Side-chain changes in a minibinder against a Streptomyces peptidase

The target is a peptidase S1 domain-containing protein from Streptomyces.

Target sequence: MSVSADRIGTPAPLRPSRPLVASPTVPSPPVGALFSPGDDGKPFHHCTASVVHSPAGDLLVTAAHCVHDGGFRTRLVFVPGLHDGIAPYGLWVPTRIDVDPRWITDRDPDRDVAFLRVRRAGRPSDGRPVEAVTGAERIRFDAPVGGPAQLTGYPEDRDTPLGCRHTADAQSRSQLRFACPGFPNGTSGGPMLTDVDPATGTGSLIGVIGGLDEGGDDATSYSSRLDADVARLYRRATA

Starting binder sequence: SYTVERVSPSDDGSGDDKDTDYRYNDDDSGVDSFDDYLNALAGDDPNLTQEQKLAKLSKKQFQKLIAIYMKLYE

The predicted pose of the binder on its target:
């Protein structure tokens, strides 16, 4: 019997965090901070985003509320693997953003998912897409729930990401729940991963912090289910 | 869906304006270039990648570089 690498020969199941609370973790290359202008004109990272595999290698996923709030946000900069003001994989800027029409018209929490295509800031000499530099998470649609998962995100006030390992449960047919406290503002858009490879730190992306209550509160994070409608949005973003 | 396109620096960028102090909305002038500003902070060693140059910046310089980019692509 032949099985895929993500079922046999892949990383051991994640062990739950002890204590069960979001804690500083090692930066992951495809996971990064999403910067925008602050009210004082100084940049801050208001959200988190991840590189996900795509044919062109230039695709990020985040929450729709991170990129569209009464209009598309401008002046966005993605910094994968950010730590302590160090941008080990460069700075990346959007060329295209895709959100579901239901987010635009209704702010539907089931549609709180966005895709961004990005290019390197400046005039890149080699033209490598972001995925070639950072690797990528493997986006997975209609993933089973109830198993171990890892959540990561960048708080607004620090350049060190937080992480937690816990169970990814169903809140409803359309929303995931991750009951690990301590994911503050800025962690929205951060990846919910299963089947994490310990050698690379990448995994199957089954959600992003968002959805209900724009991703939850200090006790609990949520995500829209990455369902067939999100898969259609992915296909449009990568077309 | 909705697509957001970056406004090209050259979108209004035929530089026929008499105001020599406008650098950031002109196309590829050296003062307005992200790469030129990074090189001014980190040095212009052609053997270094963008990542290696960024790694030379202090946290304060890093924040300033991002702020400059955000103004350049208004």
């Amino acid at each position: 019997m032949s099985v895929s690498a993500d079922r046999i020969g892949t990383p051991a199941p994640l062990r739950p965090s002890r204590p069960l609370v979001a804690s500083p973790t090692v930066p992951s290359p495809p996971v990064g901070a999403l910067f925008s202008p602050g009210d004082d004109g100084k940049p801050f990272h208001h959200c988190t985003a991840s590189v996900v595999h795509s044919p062109a290698g230039d695709l990020l996923v985040t929450a729709a509320h991170c990129v569209h709030d009464g209009g598309f946000r401008t002046r966005l900069v993605f910094v994968p693997g950010l730590h302590d003001g160090i941008a080990p994989y460069g700075l990346w800027v959007p060329t295209r953003i895709d959100v579901d029409p239901r987010w635009i018209t209704d702010r539907d929490p089931d549609r709180d998912v966005a895709f961004l295509r990005v290019r390197r800031a400046g005039r890149p000499s080699d033209g490598r897409p972001v995925e070639a530099v950072t690797g990528a998470e493997r986006i997975r649609f209609d993933a089973p729930v109830g198993g171990p998962a890892q959540l990561t995100g960048y708080p607004e006030d620090r350049d060190t990401p937080l992480g937690c390992r816990h169970t990814a449960d169903a809140q409803s047919r359309s929303q995931l729940r991750f009951a690990c406290p301590g994911f503050p503002n800025g962690t929205s858009g951060g990846p919910m991963l299963t089947d994490v490879d310990p050698a690379t730190g990448t995994g199957s992306l089954i959600g992003v912090i968002g959805g209900l209550d724009e991703g939850g509160d200090d006790a609990t994070s949520y995500s829209s289910r990455l369902d067939a409608d999100v898969a259609r949005l992915y296909r449009r973003a990568t077309a | 869906s909705y697509t957001v396109e970056r406004v090209s620096p050259s979108d209004d960028g035929s530089g026929d304006d008499k105001d020599t102090d406008y650098r950031y909305n002109d196309d590829d002038s050296g003062v307005d270039s992200f790469d030129d500003y990074l090189n001014a902070l980190a040095g212009d060693d052609p053997n270094l990648t963008q990542e290696q140059k960024l790694a030379k910046l202090s946290k304060k310089q890093f924040q300033k570089l991002i702020a400059i980019y955000m103004k350049l692509y208004e």

All structures and binding effects described here are computed, not measured.

The first candidate carries Y2R/E51D. Once these mutations are made, the binder is predicted to hold the target about as before. Binder Tyr2, in a loop, only grazes target Phe72, whereas Arg2, in a shifted pose, hydrogen-bonds to target Phe183, Gly215, Asp217 and Ser221. In binder helix 2, Asp51 keeps the salt bridge to target Arg120 but loses the longer glutamate's packing against Pro88 and Tyr89. Gains and losses may cancel. The starting design remains the template, the best design so far, on which each candidate is built.

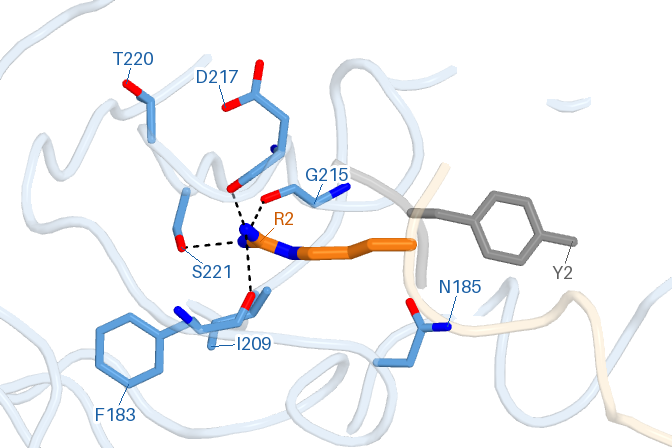
Y2R, with the old binder laid onto the new pose, showing the old side chain in gray, the new one in orange and target residues including Phe183, Asp217 and Ser221 in blue. Each close-up shows one of several predicted models, with close polar atoms joined by dashes; the discussion ignores those that don't recur across predictions.

As a result of D35H/F62N, predicted affinity falls sharply, and the template stays. Binder Asp35, in helix 1, hydrogen-bonds to the backbone of target Arg123, and binder Phe62, in helix 3, lies among target Phe35, Val79, Leu82 and Ala87. The candidate cannot be placed reliably, so its contacts are unknown. A small polar asparagine probably suits that hydrophobic patch poorly, but the histidine may also contribute.

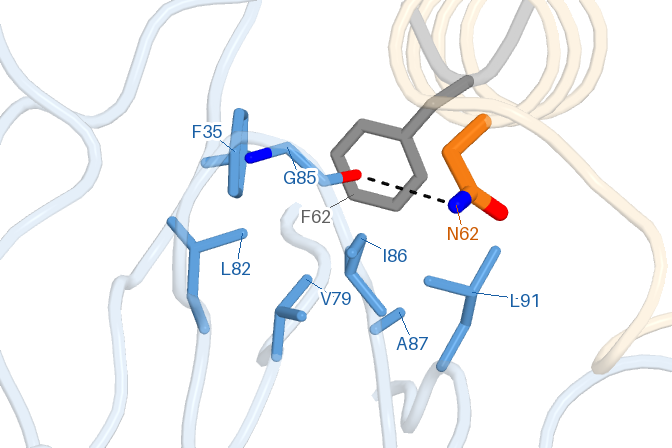
F62N beside target Phe35, Val79, Leu82 and Ala87.

With Y69L/E74R, modelled engagement of the target intensifies. Binder Tyr69, in helix 3, touches target Val77 and Val93; as the pose shifts, Leu69 also reaches Leu91 and Ala121. At the binder's C terminus, Arg74 gives up the glutamate's salt bridge to target Arg75. A better aliphatic fit may outweigh that loss, although neither mutation is tested alone. This candidate becomes the template.

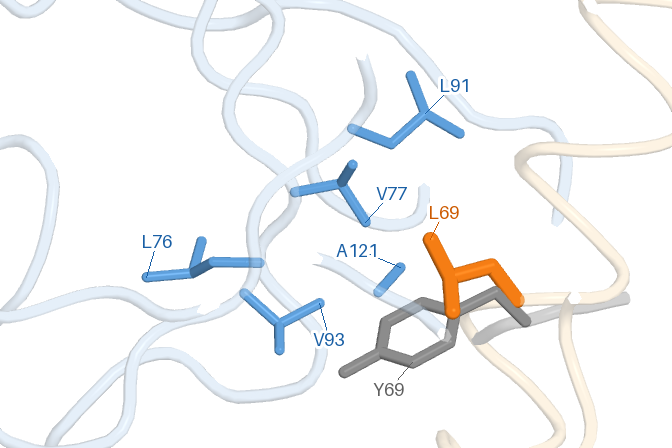
Y69L among target Val77, Leu91, Val93 and Ala121.

For N25T, the prediction is essentially no effect on binding, and the template is kept. Neither asparagine nor threonine at this site in binder strand 2 makes a lasting target contact. Elsewhere, binder Tyr22 gains target Pro101 while binder Asp19 loses target Arg236.

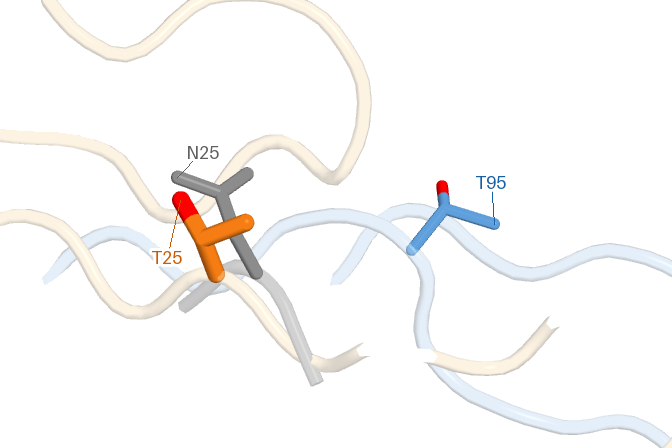
N25T near target Thr95.

Think of D26A/D28Q as a predicted upgrade to binding. In binder strand 2, Asp26 only brushes target Thr74 and Arg75, but Ala26 rests against target Thr95 and forms a backbone hydrogen bond with it. In the following loop, Gln28 trades the aspartate's salt bridge to target Arg119 for packing against Thr95 and Arg119. Binder Tyr22 also gains a backbone bond with target Val99, suggesting that removing the two carboxylates helps the binder strand pair with the target's. Both mutations enter the template.

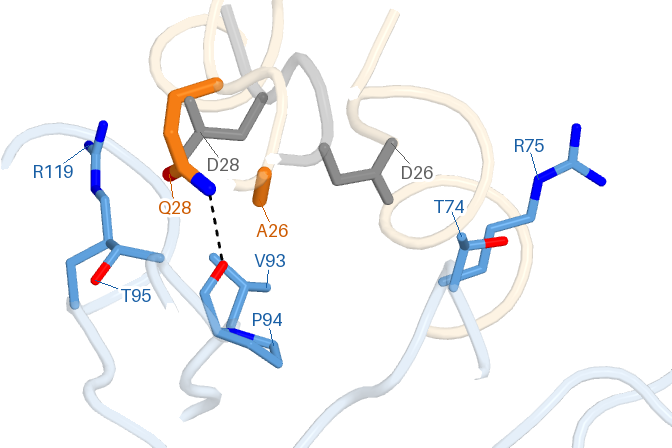
D26A/D28Q with target Thr74, Arg75, Thr95 and Arg119.

Once N25T is placed on this new template, the binder is expected to bind much as before. Either side chain merely skims target Thr95 and Arg96, so there seems little to gain or lose. Asn25 stays.

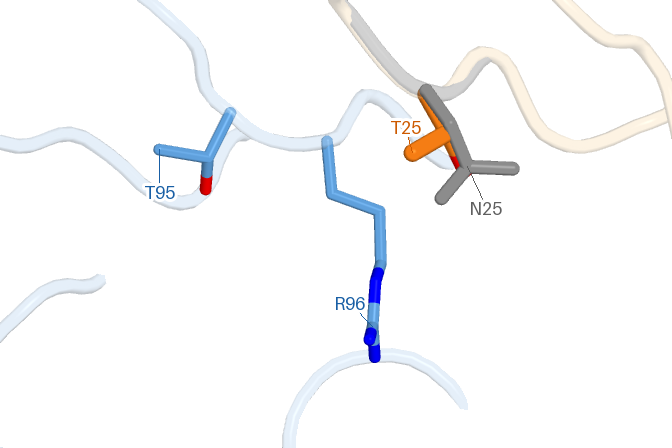
N25T near target Thr95 and Arg96.

As a result of Y2H/F34L, computed affinity is neither clearly gained nor lost. Binder His2 loses the tyrosine's contact with target Thr74. In binder helix 1, Phe34 covers target Leu91, Ala121 and Gly122, whereas Leu34 reaches only Ala121. The pose shifts and binder Ile66 meets target Leu91, perhaps compensating. The template is unchanged.

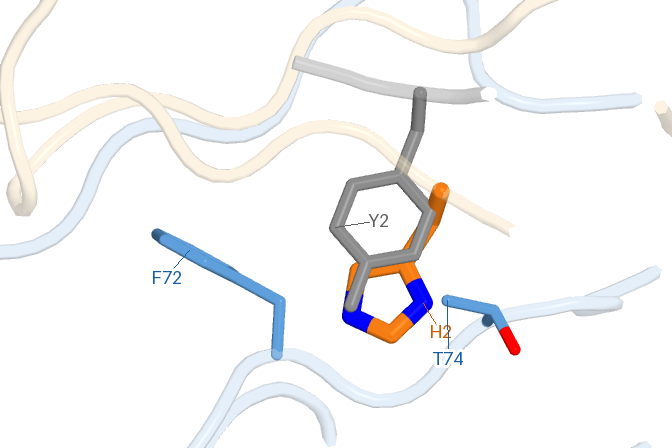
Y2H near target Phe72 and Thr74.

Engagement by the T20M/Y73F candidate is predicted to persist about unchanged, and neither mutation is kept. Binder Met20, in a loop, scarcely reaches target Pro101. In binder helix 3, Phe73 retains the ring's packing against target Arg75, Val93 and Pro94 but loses the hydrogen bond to the Leu76 backbone. The tyrosine hydroxyl therefore appears dispensable.

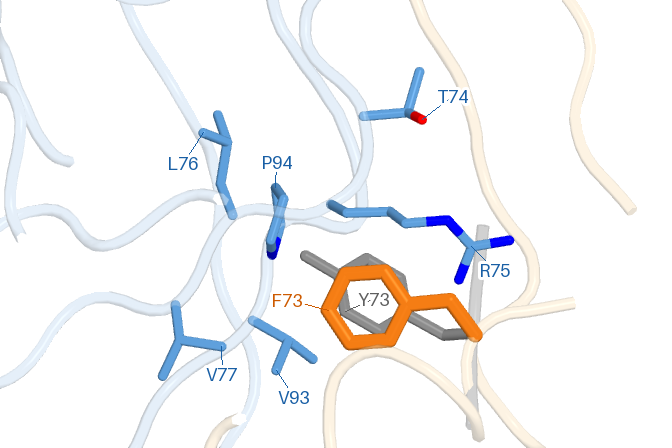
Y73F beside target Arg75, Leu76, Val93 and Pro94.

For Y73Q, the prediction is enhanced binding, and the mutation joins the template. Binder Gln73 still lies against target Arg75 and Val93 and bonds to the Leu76 backbone, but leaves Pro94. Binder Gln28 gains contact with target Val93 and a backbone hydrogen bond to Arg119, and binder Ile66 meets target Leu91. Since tyrosine and phenylalanine behave alike here, removing the bulky ring may be what lets the surrounding interface settle.

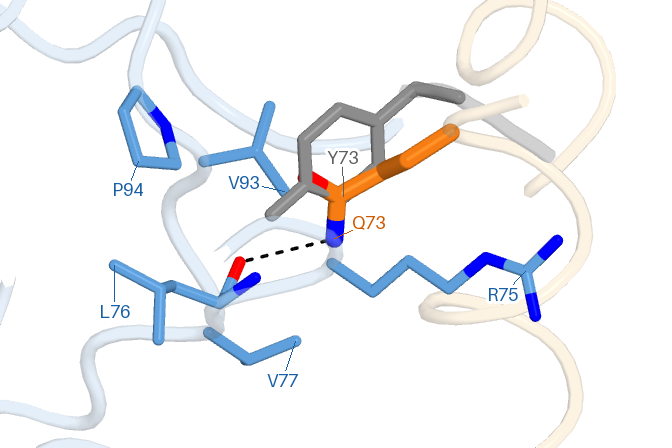
Y73Q beside target Arg75, Leu76, Val93 and Pro94.

Think of V31S as a downgrade to modelled binding. Binder Val31, in helix 1, sits against target Val93 and Arg119 and shares a backbone hydrogen bond with Gly122. Ser31 hydrogen-bonds to Arg119 but loses Val93 and that backbone bond, while binder Gln28 loses contacts with target Val93 and Pro94. The new polar bond apparently cannot replace valine's nonpolar bulk, and the template keeps Val31.

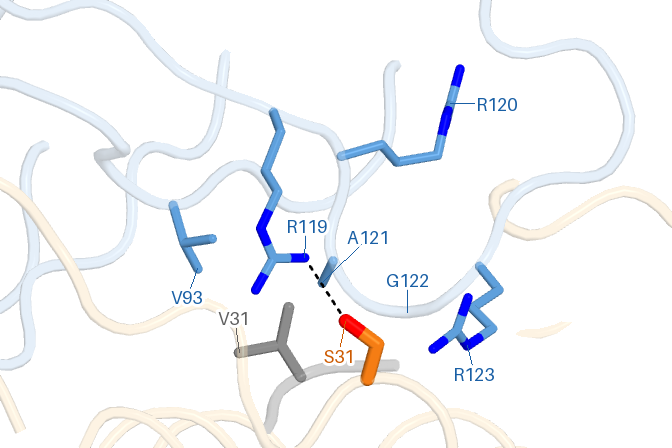
V31S with target Val93, Arg119 and Gly122.

Once D11Q/R23D is introduced, the binder is predicted to bind about as tightly as the template, which stays. Binder loop position 11 has little target contact either way. In strand 2, binder Arg23 forms a salt bridge with target Asp98 but lies near the like-charged Arg96. Asp23 reverses this, pairing with Arg96 while approaching Asp98, so each charge probably brings both an attraction and a repulsion.

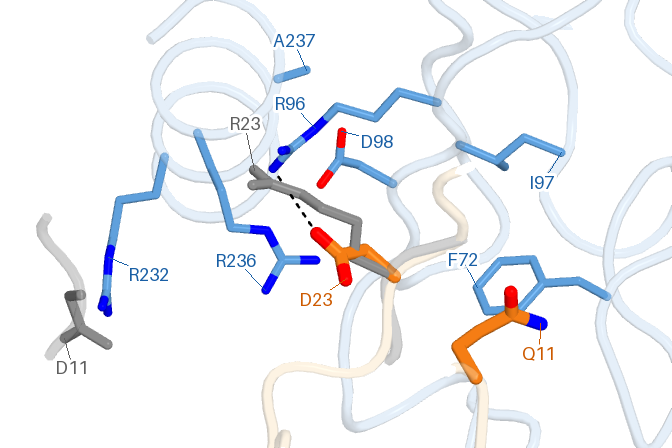
D11Q/R23D with target Arg96, Asp98 and Arg236.

As a result of G15N/L69Q, predicted affinity declines, and the candidate is set aside. Binder loop position 15 makes no steady contact before or after. Binder Gln69 keeps target Val77 and Val93 but, like the earlier tyrosine, misses Leu91 and Ala121. A polar amide on this hydrophobic surface is the likelier cause, though the mutations are not separated.

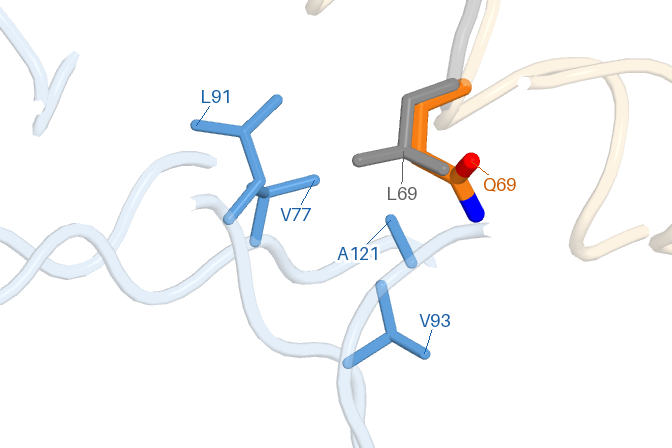
L69Q among target Val77, Leu91, Val93 and Ala121.

Computed engagement by the R23A/Q73S candidate holds roughly level, leaving the template in place. Binder Ala23 gives up the salt bridge to target Asp98 but also removes the like charge beside Arg96. Binder Ser73 loses the bond to target Leu76 and makes a backbone hydrogen bond to Arg75. Unless the two effects offset each other, position 73 seems to accept a smaller polar residue too.

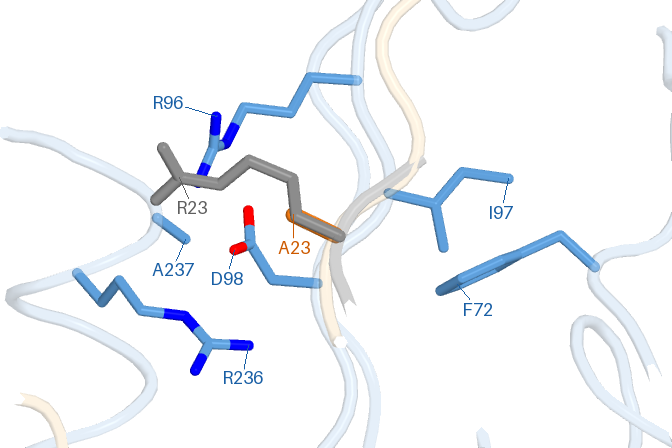
R23A with target Phe72, Arg96, Ile97 and Asp98.

For R23Q/N25Q, the prediction is little change in binding, and neither mutation is retained. Binder Gln23 replaces the salt bridge to target Asp98 with a hydrogen bond, and binder Gln25 leans on target Arg96. This mixed-charge surface appears to tolerate positive, negative and neutral partners.

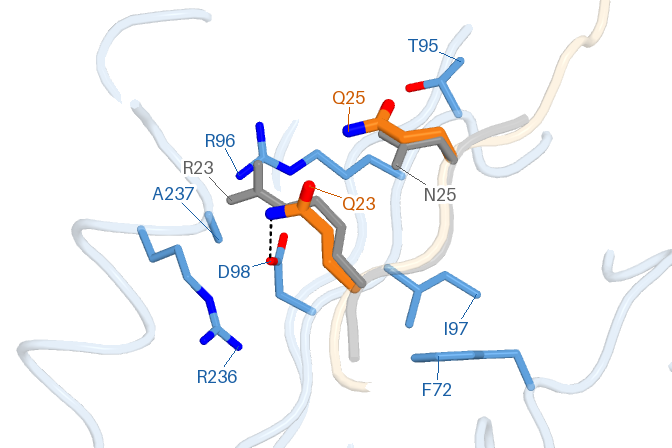
R23Q/N25Q with target Thr95, Arg96 and Asp98.

Think of E51W/L54V as an expected downgrade to binding, so the template stands. In binder helix 2, Trp51 spreads over target Pro88, Tyr89 and Gly90 but cannot form the glutamate's salt bridge to Arg120. Binder Val54, shorter than leucine, loses target Gly90 and Leu91. Either loss, or both, could explain the decline.

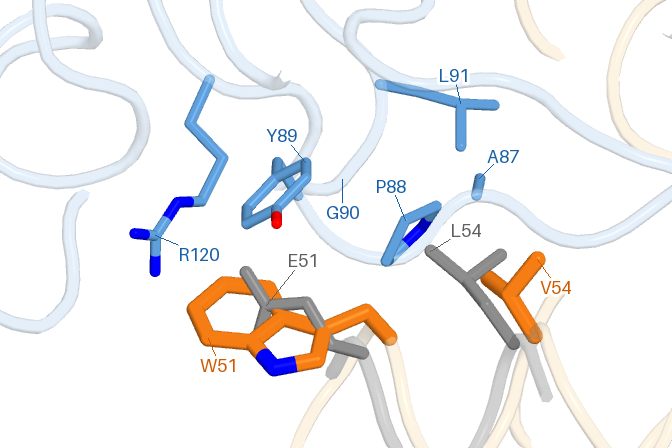
E51W/L54V with target Pro88, Tyr89, Gly90, Leu91 and Arg120.

The best design overall carries D26A/D28Q/Y69L/Y73Q/E74R. It is predicted to bind far better than the starting design, with a confidently modelled interface.

Final binder sequence: SYTVERVSPSDDGSGDDKDTDYRYNADQSGVDSFDDYLNALAGDDPNLTQEQKLAKLSKKQFQKLIAILMKLQR

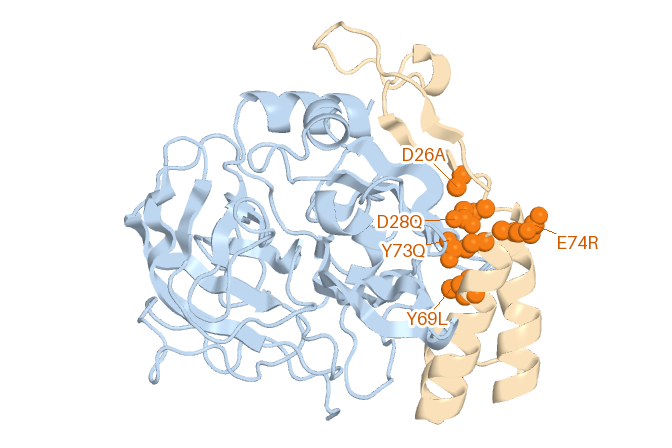
The whole final complex, with the target pale blue, the binder pale orange and side chains that differ from the start as orange spheres.

The predictions favor a hydrophobic face on binder helix 3. Leu69 covers target Val77, Leu91, Val93 and Ala121, Phe62 lies against target Val79 and Leu82, and Ile66 and Met70, neither varied here, meet target Phe35 and Pro43. Around this face, they favor nonpolar Val31, a polar residue without a ring at binder position 73, and the uncharged Ala26 and Gln28 pair beside target Thr95. In helix 2, they favor an acid at position 51 facing target Arg120, together with leucine at 54. Binder positions 2, 23 and 25 appear permissive. The changes to avoid are a polar residue at 31 and, on the evidence of paired mutations, polar residues at 62 or 69 and the joint loss of the charge at 51 and the reach of Leu54.